# Design review of a minibinder against a SAM domain-containing protein

The target is a SAM domain-containing protein from a bony vertebrate, and the sequence here may be a single domain of it.

Target sequence: LHQKKHPILYIPFYLKLSKPVALWTQQDVCKWLKKHCPTQHQVYSDSFKQHDITGRALMRLTDRKLERMGIMQESQRQHILQQVLQLRVREEVRTLQLLTQEGS

Its site combines a largely hydrophobic stretch near the amino terminus with a charged patch further along the chain. The binder is a 78-residue miniprotein with three helices.

Starting design: PSVEERFEAILSRVLAEAKERGLLPPELERSARERVRREFAAWRAKEARSPHADEPIEDDFLRAHVVYNVKVFIAQNQ

Backbone model:
């Protein structure tokens, strides 16, 4: 949990320019889904489009939300959630790297 | 404070930091501010049409939006 009063700018210029997941469009999410969850993309990409799952929505997905989207098999939901968890961890690592370089 | 007020406060802080660190020439500050405002306005318009439009917009998201777009502006003007 970050309660920072002053954002760190210099770290973004030492990392590869990539769009934060929070800014991903629905199309970006579908590309991510195809790469990391190809089976689920094949079956459920239309559901992700129908529910306008942007990066903001992707980062807030829960088991219940996936079930409400029509993904009724627990194993399919858990695979998606595992990949979302890995994505959240990568975003957290990026944020932590910004914090560890703030004072230098 | 409103989303717009929080956005403007964050934008001003990020631009000030970029200038202080020598990442943004002072003569480009107005252009950077205008670019980031334009990108945010475009995002806001698209978000208003989203089925998720009534979900809160958190400061972490505003910070990510601002930092990313300032970073893109600076990279494009090197």
């Amino acid at each position: 949990l970050h309660q920072k009063k002053h954002p760190i700018l210099y770290i973004p210029f030492y990392l590869k320019l990539s769009k934060p997941v929070a800014l991903w469009t629905q199309q970006d999410v579908c590309k991510w889904l195809k790469k990391h969850c190809p089976t689920q993309h094949q079956v459920y990409s239309d559901s992700f489009k129908q529910h306008d799952i942007t990066g903001r929505a992707l980062m807030r997905l829960t088991d219940r939300k996936l079930e409400r989207m029509g993904i009724m098999q627990e194993s399919q939901r858990q695979h998606i959630l595992q990949q979302v968890l890995q994505l959240r961890v990568r975003e957290e690592v990026r944020t932590l790297q910004l914090l560890t370089q703030e004072g230098s | 404070p409103s989303v717009e007020e929080r956005f403007e406060a964050i934008l001003s802080r990020v631009l000030a930091e970029a200038k202080e660190r020598g990442l943004l020439p002072p003569e480009l500050e107005r252009s950077a501010r205008e670019r980031v405002r334009r990108e945010f306005a475009a995002w806001r318009a698209k978000e208003a049409r989203s089925p998720h439009a009534d979900e809160p917009i958190e400061d972490d998201f505003l910070r990510a939006h601002v930092v990313y777009n300032v970073k893109v502006f600076i990279a494009q003007n090197q």

At the start, the binder's Val14, Glu17, Leu23, Val67, Lys71 and Ile74 cover the target loop running from Pro7 to Leu17. Phe61, Ala64, His65 and Tyr68, on the binder's third helix, lie against the target segment from Lys19 to Leu23. The binder's second helix and the following loop meet the charged patch, around target Asp52, Arg56 and Arg60.

All structures here are computed, and changes in binding are judged by a model's score for the interface, with no laboratory measurement. Every replacement is made in the binder, on the best design so far, called the working design, which changes only when a variant is superior.

Variant 1. Replacing glutamate 55 to tryptophan and phenylalanine 61 to tyrosine is predicted to be damaging. In the working design, the loop residue Glu55 forms a salt bridge with target Arg60, while Phe61 rests against target Ala22 and Arg56. The variant cannot be placed reliably on the target. Losing the charge pair may contribute, but the two effects cannot be separated.

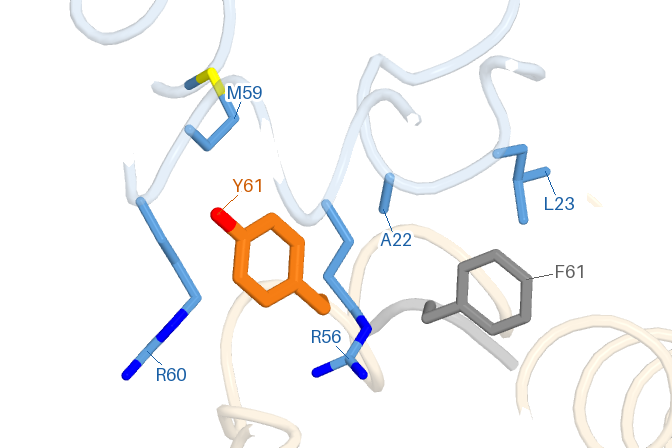
Phenylalanine 61 to tyrosine near target Ala22, Arg56 and Arg60, with the old side chain gray, the new one orange and target residues blue. Dashes in these pictures mark polar contacts in a single prediction; the text goes by what most predictions agree on, which may be fewer bonds.

Variant 2. Tyrosine 68 to glutamine, in the third helix, is predicted to be tolerated. The ring spans target Lys19, Pro20 and Leu23, whereas glutamine reaches only the last of these as the binder shifts. The ring therefore seems dispensable here, though removing it brings no gain.

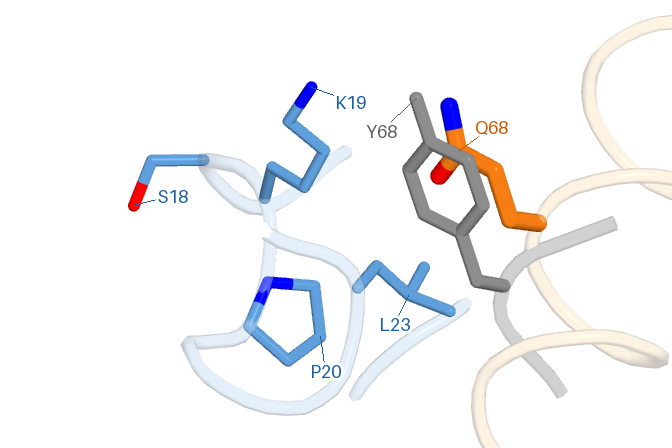
Tyrosine 68 to glutamine beside target Ser18, Lys19, Pro20 and Leu23.

Variant 3. Histidine 52 to glutamate is predicted to diminish binding. This loop histidine hydrogen bonds to the backbone of target His51 and Asp52 and leans on target Ala57. With glutamate, no dependable complex emerges. A likely reason is that a carboxylate cannot donate hydrogen bonds and brings negative charge close to the target's aspartate.

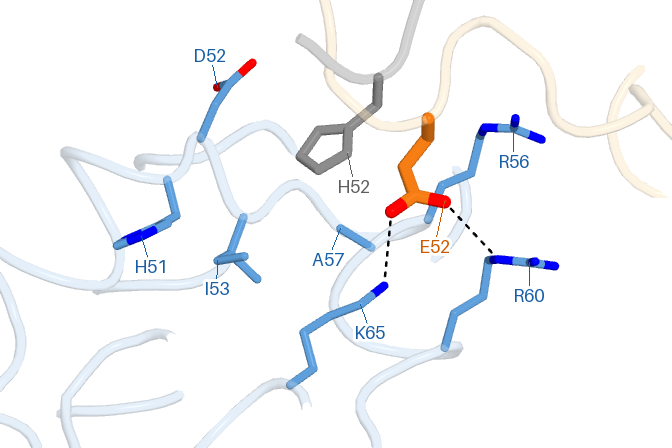
Histidine 52 to glutamate among target His51, Asp52, Ala57 and their neighbours.

Variant 4. Proline 51 to lysine, histidine 52 to tyrosine and arginine 63 to isoleucine give a design that is inferior by the score. Beforehand, binder Pro51 touches target Asp52 and binder His52 bonds to the target backbone, while Arg63 on the third helix has no consistent partner. The new binding mode is uncertain. Disruption of the loop is a plausible cause, though no replacement is isolated.

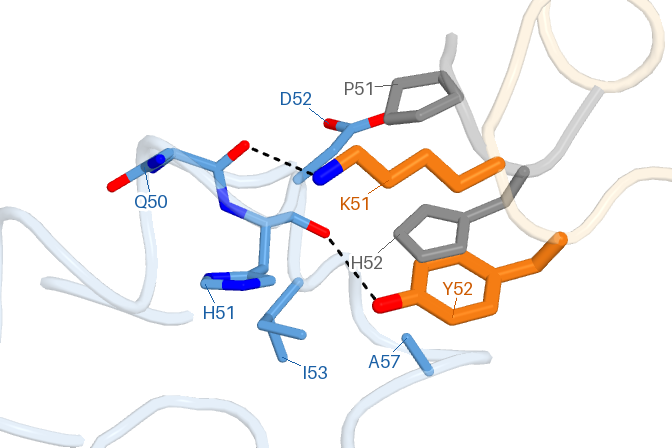
Histidine 52 to tyrosine and proline 51 to lysine near target His51, Asp52 and Ala57.

Variant 5. Serine 50 to lysine with arginine 63 to phenylalanine is predicted to be harmful. The loop serine only grazes target Asp52, and the arginine holds no lasting contact, yet the variant has no trustworthy placement. The contacts do not explain this result.

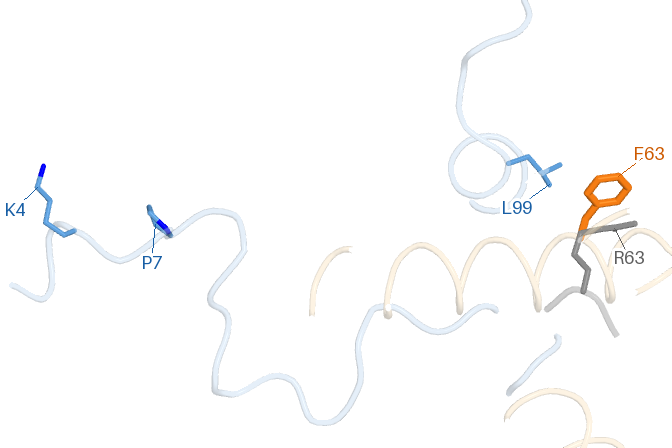
Arginine 63 to phenylalanine with target Lys4, Pro7 and Leu99.

Variant 6. Glutamate 17 to arginine and lysine 71 to arginine leave the score about level. The binder shifts, and position 17 in its first helix trades target Pro7 for a faint touch on Leu99 and Thr100. Position 71 in its third helix gives up target Pro12 and Phe13, keeps Leu17, and gains packing and a backbone hydrogen bond at Leu98. Binder Tyr68 also reaches target Leu17, so gains may offset losses.

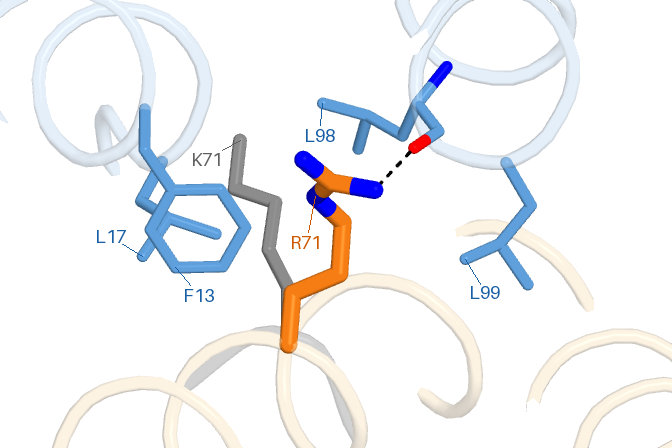
Lysine 71 to arginine near target Phe13, Leu17 and Leu98, with the old binder laid onto the new pose.

Variant 7. Glutamate 17 to serine with isoleucine 57 to leucine is predicted to be harmless. Serine lets go of target Pro7, while the loop leucine settles against target Arg56, which isoleucine only brushes. The binder moves, bringing its Trp43 onto target Leu23. These changes appear to balance, and neither replacement is kept.

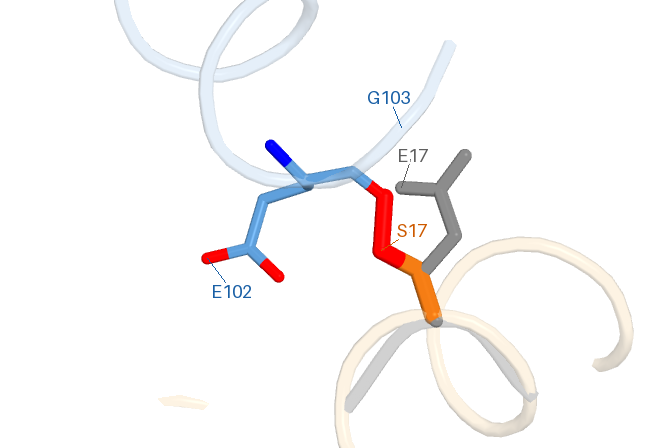
Glutamate 17 to serine with target Glu102 and Gly103, the old binder overlaid on the new pose.

Variant 8. Isoleucine 74 to lysine, late in the third helix, is neutral by the score. The hydrophobic contact with target Phe13 disappears, and the new lysine finds no regular partner. In the shifted complex, binder Lys71 forms a salt bridge with target Glu102, which may compensate.

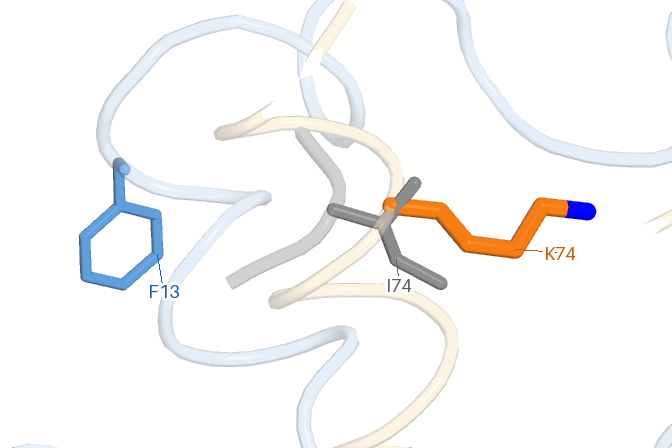
Isoleucine 74 to lysine beside target Phe13.

Variant 9. Tyrosine 68 to isoleucine is predicted to be damaging. Tyrosine covers target Lys19, Pro20 and Leu23, but with isoleucine the complex is too uncertain to assign contacts. Since glutamine is tolerated here, loss of the ring is not a sufficient explanation. The short, beta-branched side chain may fit this surface or the helix poorly.

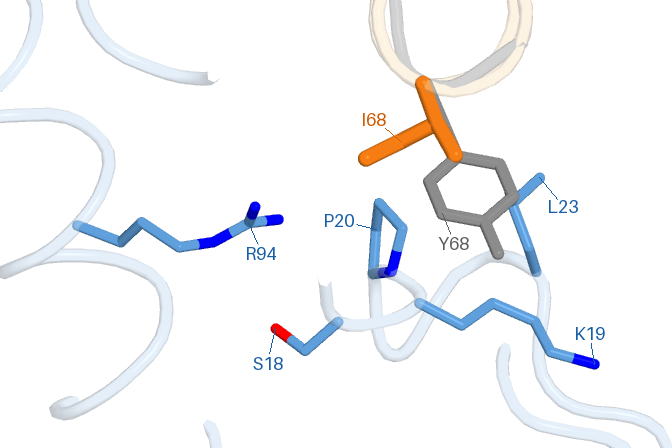
Tyrosine 68 to isoleucine near target Lys19, Pro20 and Leu23, with the variant laid onto the earlier pose.

Variant 10. Together, glutamate 55 to aspartate, histidine 65 to alanine and alanine 75 to glutamate are predicted to boost binding. Binder Asp55 keeps the salt bridge to target Arg60 and adds a backbone hydrogen bond to target Arg56. On the third helix, Ala65 still meets target Leu23, while Glu75 loses alanine's marginal contact with target Leu17. Binder Arg13 and Glu17 gain hydrogen bonds to the target backbone at His6 and Leu9. The shorter side chains at 55 and 65 may allow closer seating, but the credit is shared, and all three replacements enter the working design.

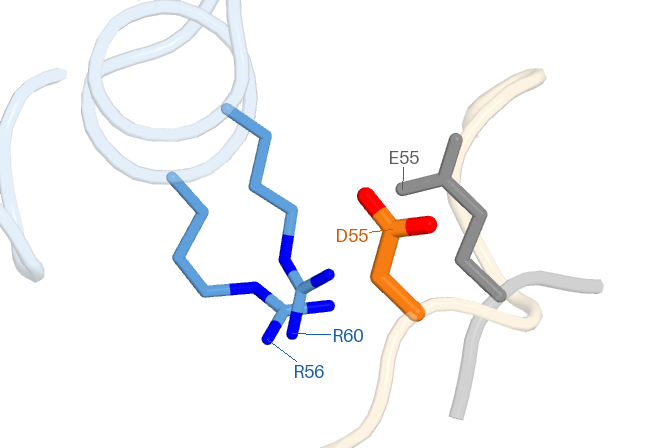
Glutamate 55 to aspartate beside target Arg56 and Arg60.

Variant 11. Phenylalanine 61 to aspartate is predicted to be advantageous. The ring contacts target Ala22, Leu23 and Arg56, of which aspartate retains only Ala22. Binder Trp43 now hydrogen bonds to the backbone of target Ala22 and touches target Leu23, although binder Arg13 loses its bond to target His6. A small acid may suit the nearby target arginines and leave room for the second helix. Aspartate is carried forward.

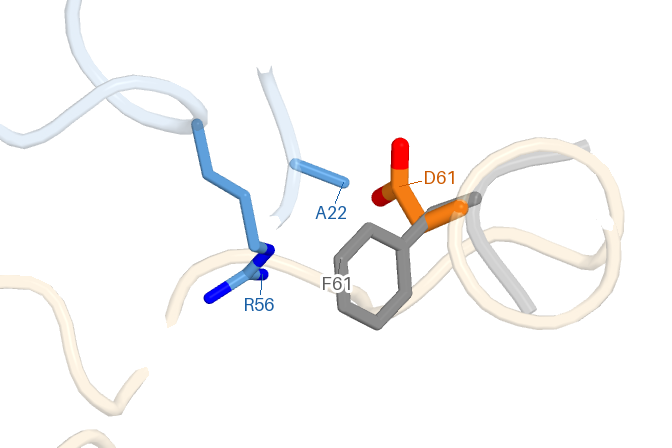
Phenylalanine 61 to aspartate near target Ala22 and Arg56, with the old binder laid onto the new pose.

Variant 12. Arginine 21 to glutamine, alanine 32 to valine and valine 67 to leucine are predicted to be tolerated. Position 21 in the first helix, previously unengaged, bonds to the backbone of target Leu9, while position 32 in the second stays clear of the interface. Binder Leu67 adds target Ile11 to valine's contact with target Leu98. Binder Trp43 loses its bond to target Ala22, perhaps cancelling these gains, and the working design stands.

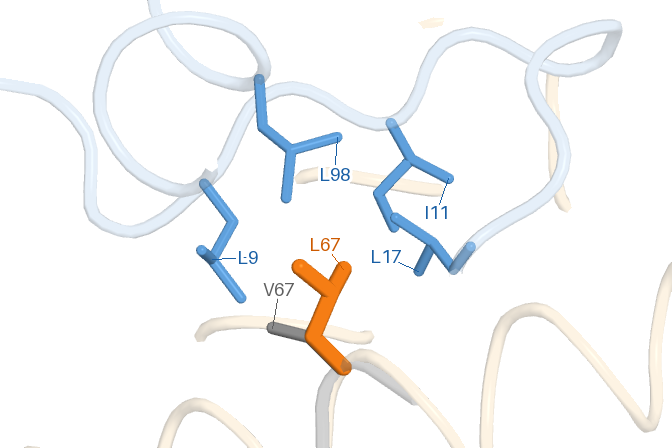
Valine 67 to leucine near target Ile11 and Leu98, the old binder overlaid on the new pose.

Variant 13. Valine 14 to leucine, glutamate 47 to arginine and aspartate 61 to alanine are predicted to diminish binding sharply. Binder Val14 has no stable contact at this stage, Glu47 pairs with target Arg56, and binder Asp61 touches target Ala22. The variant yields no credible complex. Removing two acids and adding a positive charge near the target's arginine probably causes repulsion, though the individual effects are unknown.

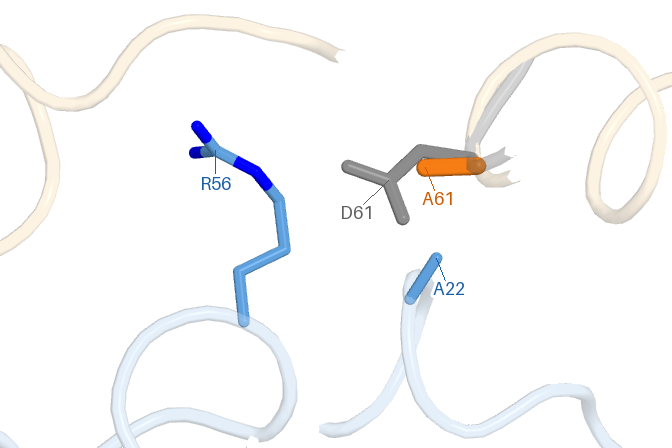
Aspartate 61 to alanine near target Ala22 and Arg56, with the variant laid onto the earlier pose.

Variant 14. Tryptophan 43 to histidine, in the second helix, is inferior by the score. Histidine preserves the hydrogen bond to the backbone of target Ala22 and the contact with target Leu23, but no longer reaches target Arg56. That difference alone does not establish the cause.

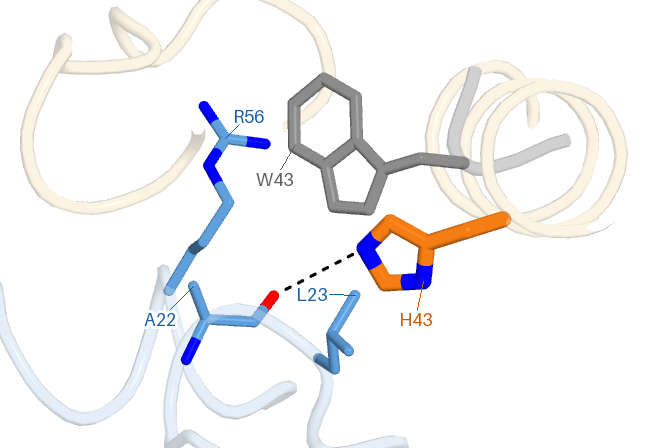
Tryptophan 43 to histidine beside target Ala22, Leu23 and Arg56.

Variant 15. Aspartate 55 to leucine with alanine 65 to leucine is predicted to be harmless. Binder Leu55 loses the salt bridge but keeps its backbone bond to target Arg56 and lies along target Arg56, Ala57 and Arg60. Binder Leu65 still meets target Leu23. Target Arg60 parts from binder Pro56 and pairs with binder Asp61, suggesting that one acid can stand in for another. Neither leucine is kept.

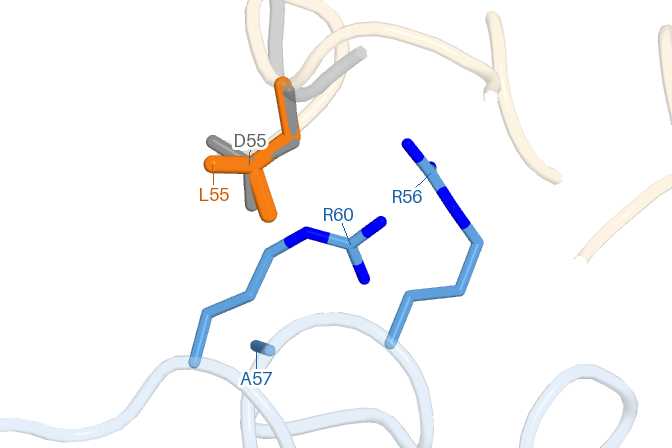
Aspartate 55 to leucine beside target Arg56, Ala57 and Arg60.

Variant 16. Tryptophan 43 to arginine with tyrosine 68 to aspartate is predicted to be very harmful. The tryptophan engages target Ala22, Leu23 and Arg56, and the tyrosine covers target Ser18 to Pro20 and Leu23. No reliable arrangement remains. Charges may be unwelcome against this partly nonpolar surface, but either replacement could be responsible.

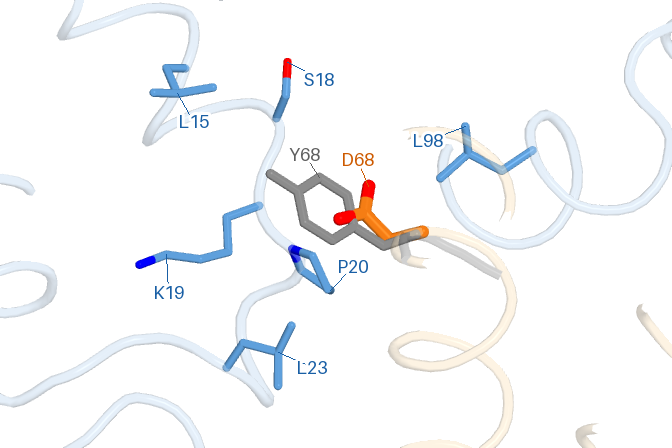
Tyrosine 68 to aspartate near target Lys19, Pro20 and Leu23, the variant overlaid on the earlier pose.

Variant 17. Aspartate 55 to glutamate and aspartate 61 to phenylalanine, both returns to starting residues, make a design far inferior by the score. Binder Glu55 keeps its links to target Arg56 and Arg60 and adds a salt bridge to target Lys65. Binder Phe61 touches target Met59 as well as Ala22, while binder Trp43 loses its hydrogen bond. The result fits the preference for aspartate at 61 in variant 11, though position 55 may also contribute.

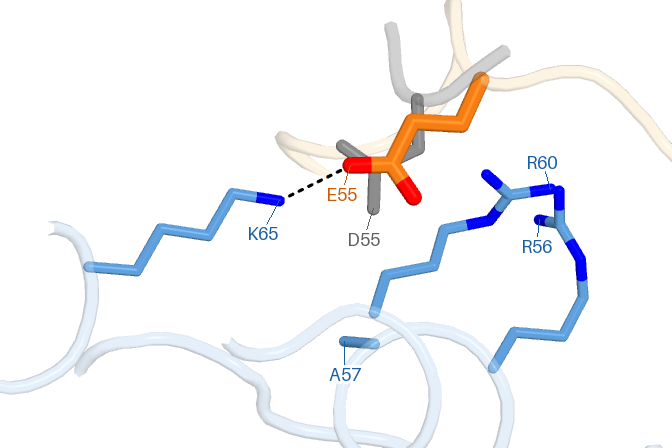
Aspartate 55 to glutamate with target Arg56, Ala57, Arg60 and Lys65.

Variant 18. Arginine 21 to glutamine with tryptophan 43 to glutamine is predicted to be helpful. Binder Gln21 skims target Leu9 and Ile11, where arginine has no steady partner. Binder Gln43 keeps target Leu23 but gives up Ala22 and Arg56. The contacts do not explain the gain, and they suggest that losing target Arg56 is not the whole story in variant 14. Both glutamines join the working design.

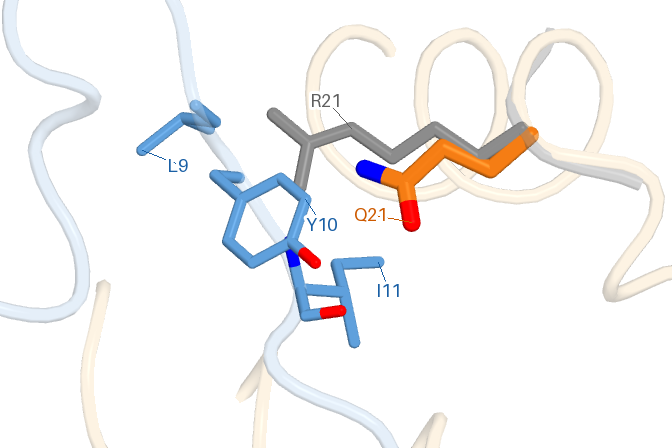
Arginine 21 to glutamine near target Leu9, Tyr10 and Ile11, with the old binder laid onto the new pose.

Variant 19. With isoleucine 57 to valine and arginine 63 to leucine, the design is superior by the score. The smaller loop residue eases away from target Arg56, and leucine takes over arginine's contact with target Leu99. Binder Val14 gains packing against target Leu9, as does binder Glu47 against target Arg56. Matching leucine with leucine may help, as may extra room around the target's arginine. Both replacements are kept.

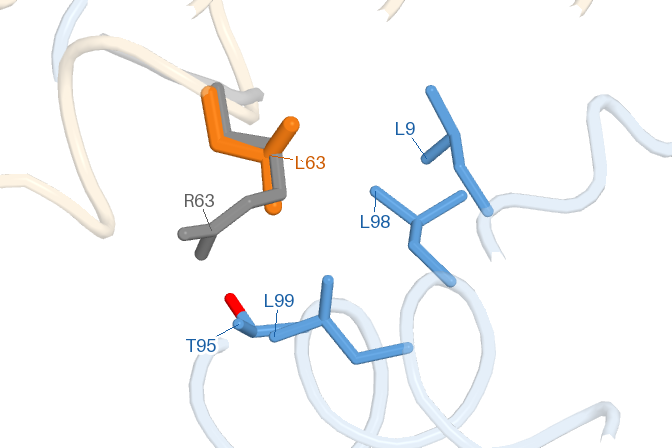
Arginine 63 to leucine among target Leu9, Thr95, Leu98 and Leu99.

Variant 19 is the best design overall, far superior to the start by the score and with a confidently predicted interface. It carries Gln21, Gln43, Asp55, Val57, Asp61, Leu63, Ala65 and Glu75.

Final design: PSVEERFEAILSRVLAEAKEQGLLPPELERSARERVRREFAAQRAKEARSPHADDPVEDDDLLAAVVYNVKVFIEQNQ

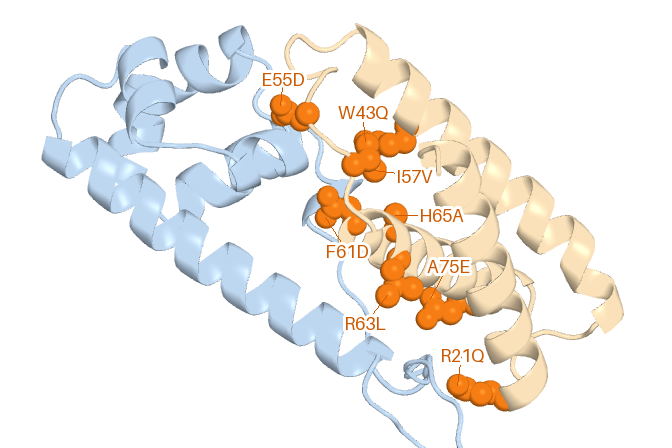
The whole final complex, with the target pale blue, the binder pale orange and side chains that differ from the start as orange spheres.

At the charged patch, the predictions favor acids around target Arg56 and Arg60, supplied by binder Glu47, Asp55 and Asp61. Aspartate in place of phenylalanine at 61 is the only gain traced to a single replacement. Leucine is tolerated at 55 in a variant where Asp61 takes over the salt bridge. The binder loop also needs hydrogen bonds, through the His52 side chain and the backbone at 55 and 56.

Elsewhere, the predictions favor mostly uncharged packing: small binder Ala64 and Ala65 against target Pro20 and Leu23, binder Tyr68 and Gln43 alongside them, and aliphatic binder Leu63 and Val67 against target Leu99 and Leu98. Binder Val14, Leu23 and Ile74 cover target Leu9, Ile11 and Phe13, while binder Lys71 bonds to that loop's backbone.

They disfavor glutamate at binder position 52, isoleucine at 68, histidine at 43 and an aromatic ring at 61. Arginine at 43 or 47 and aspartate at 68 also warrant caution, although their large predicted losses arise only in combination with other replacements.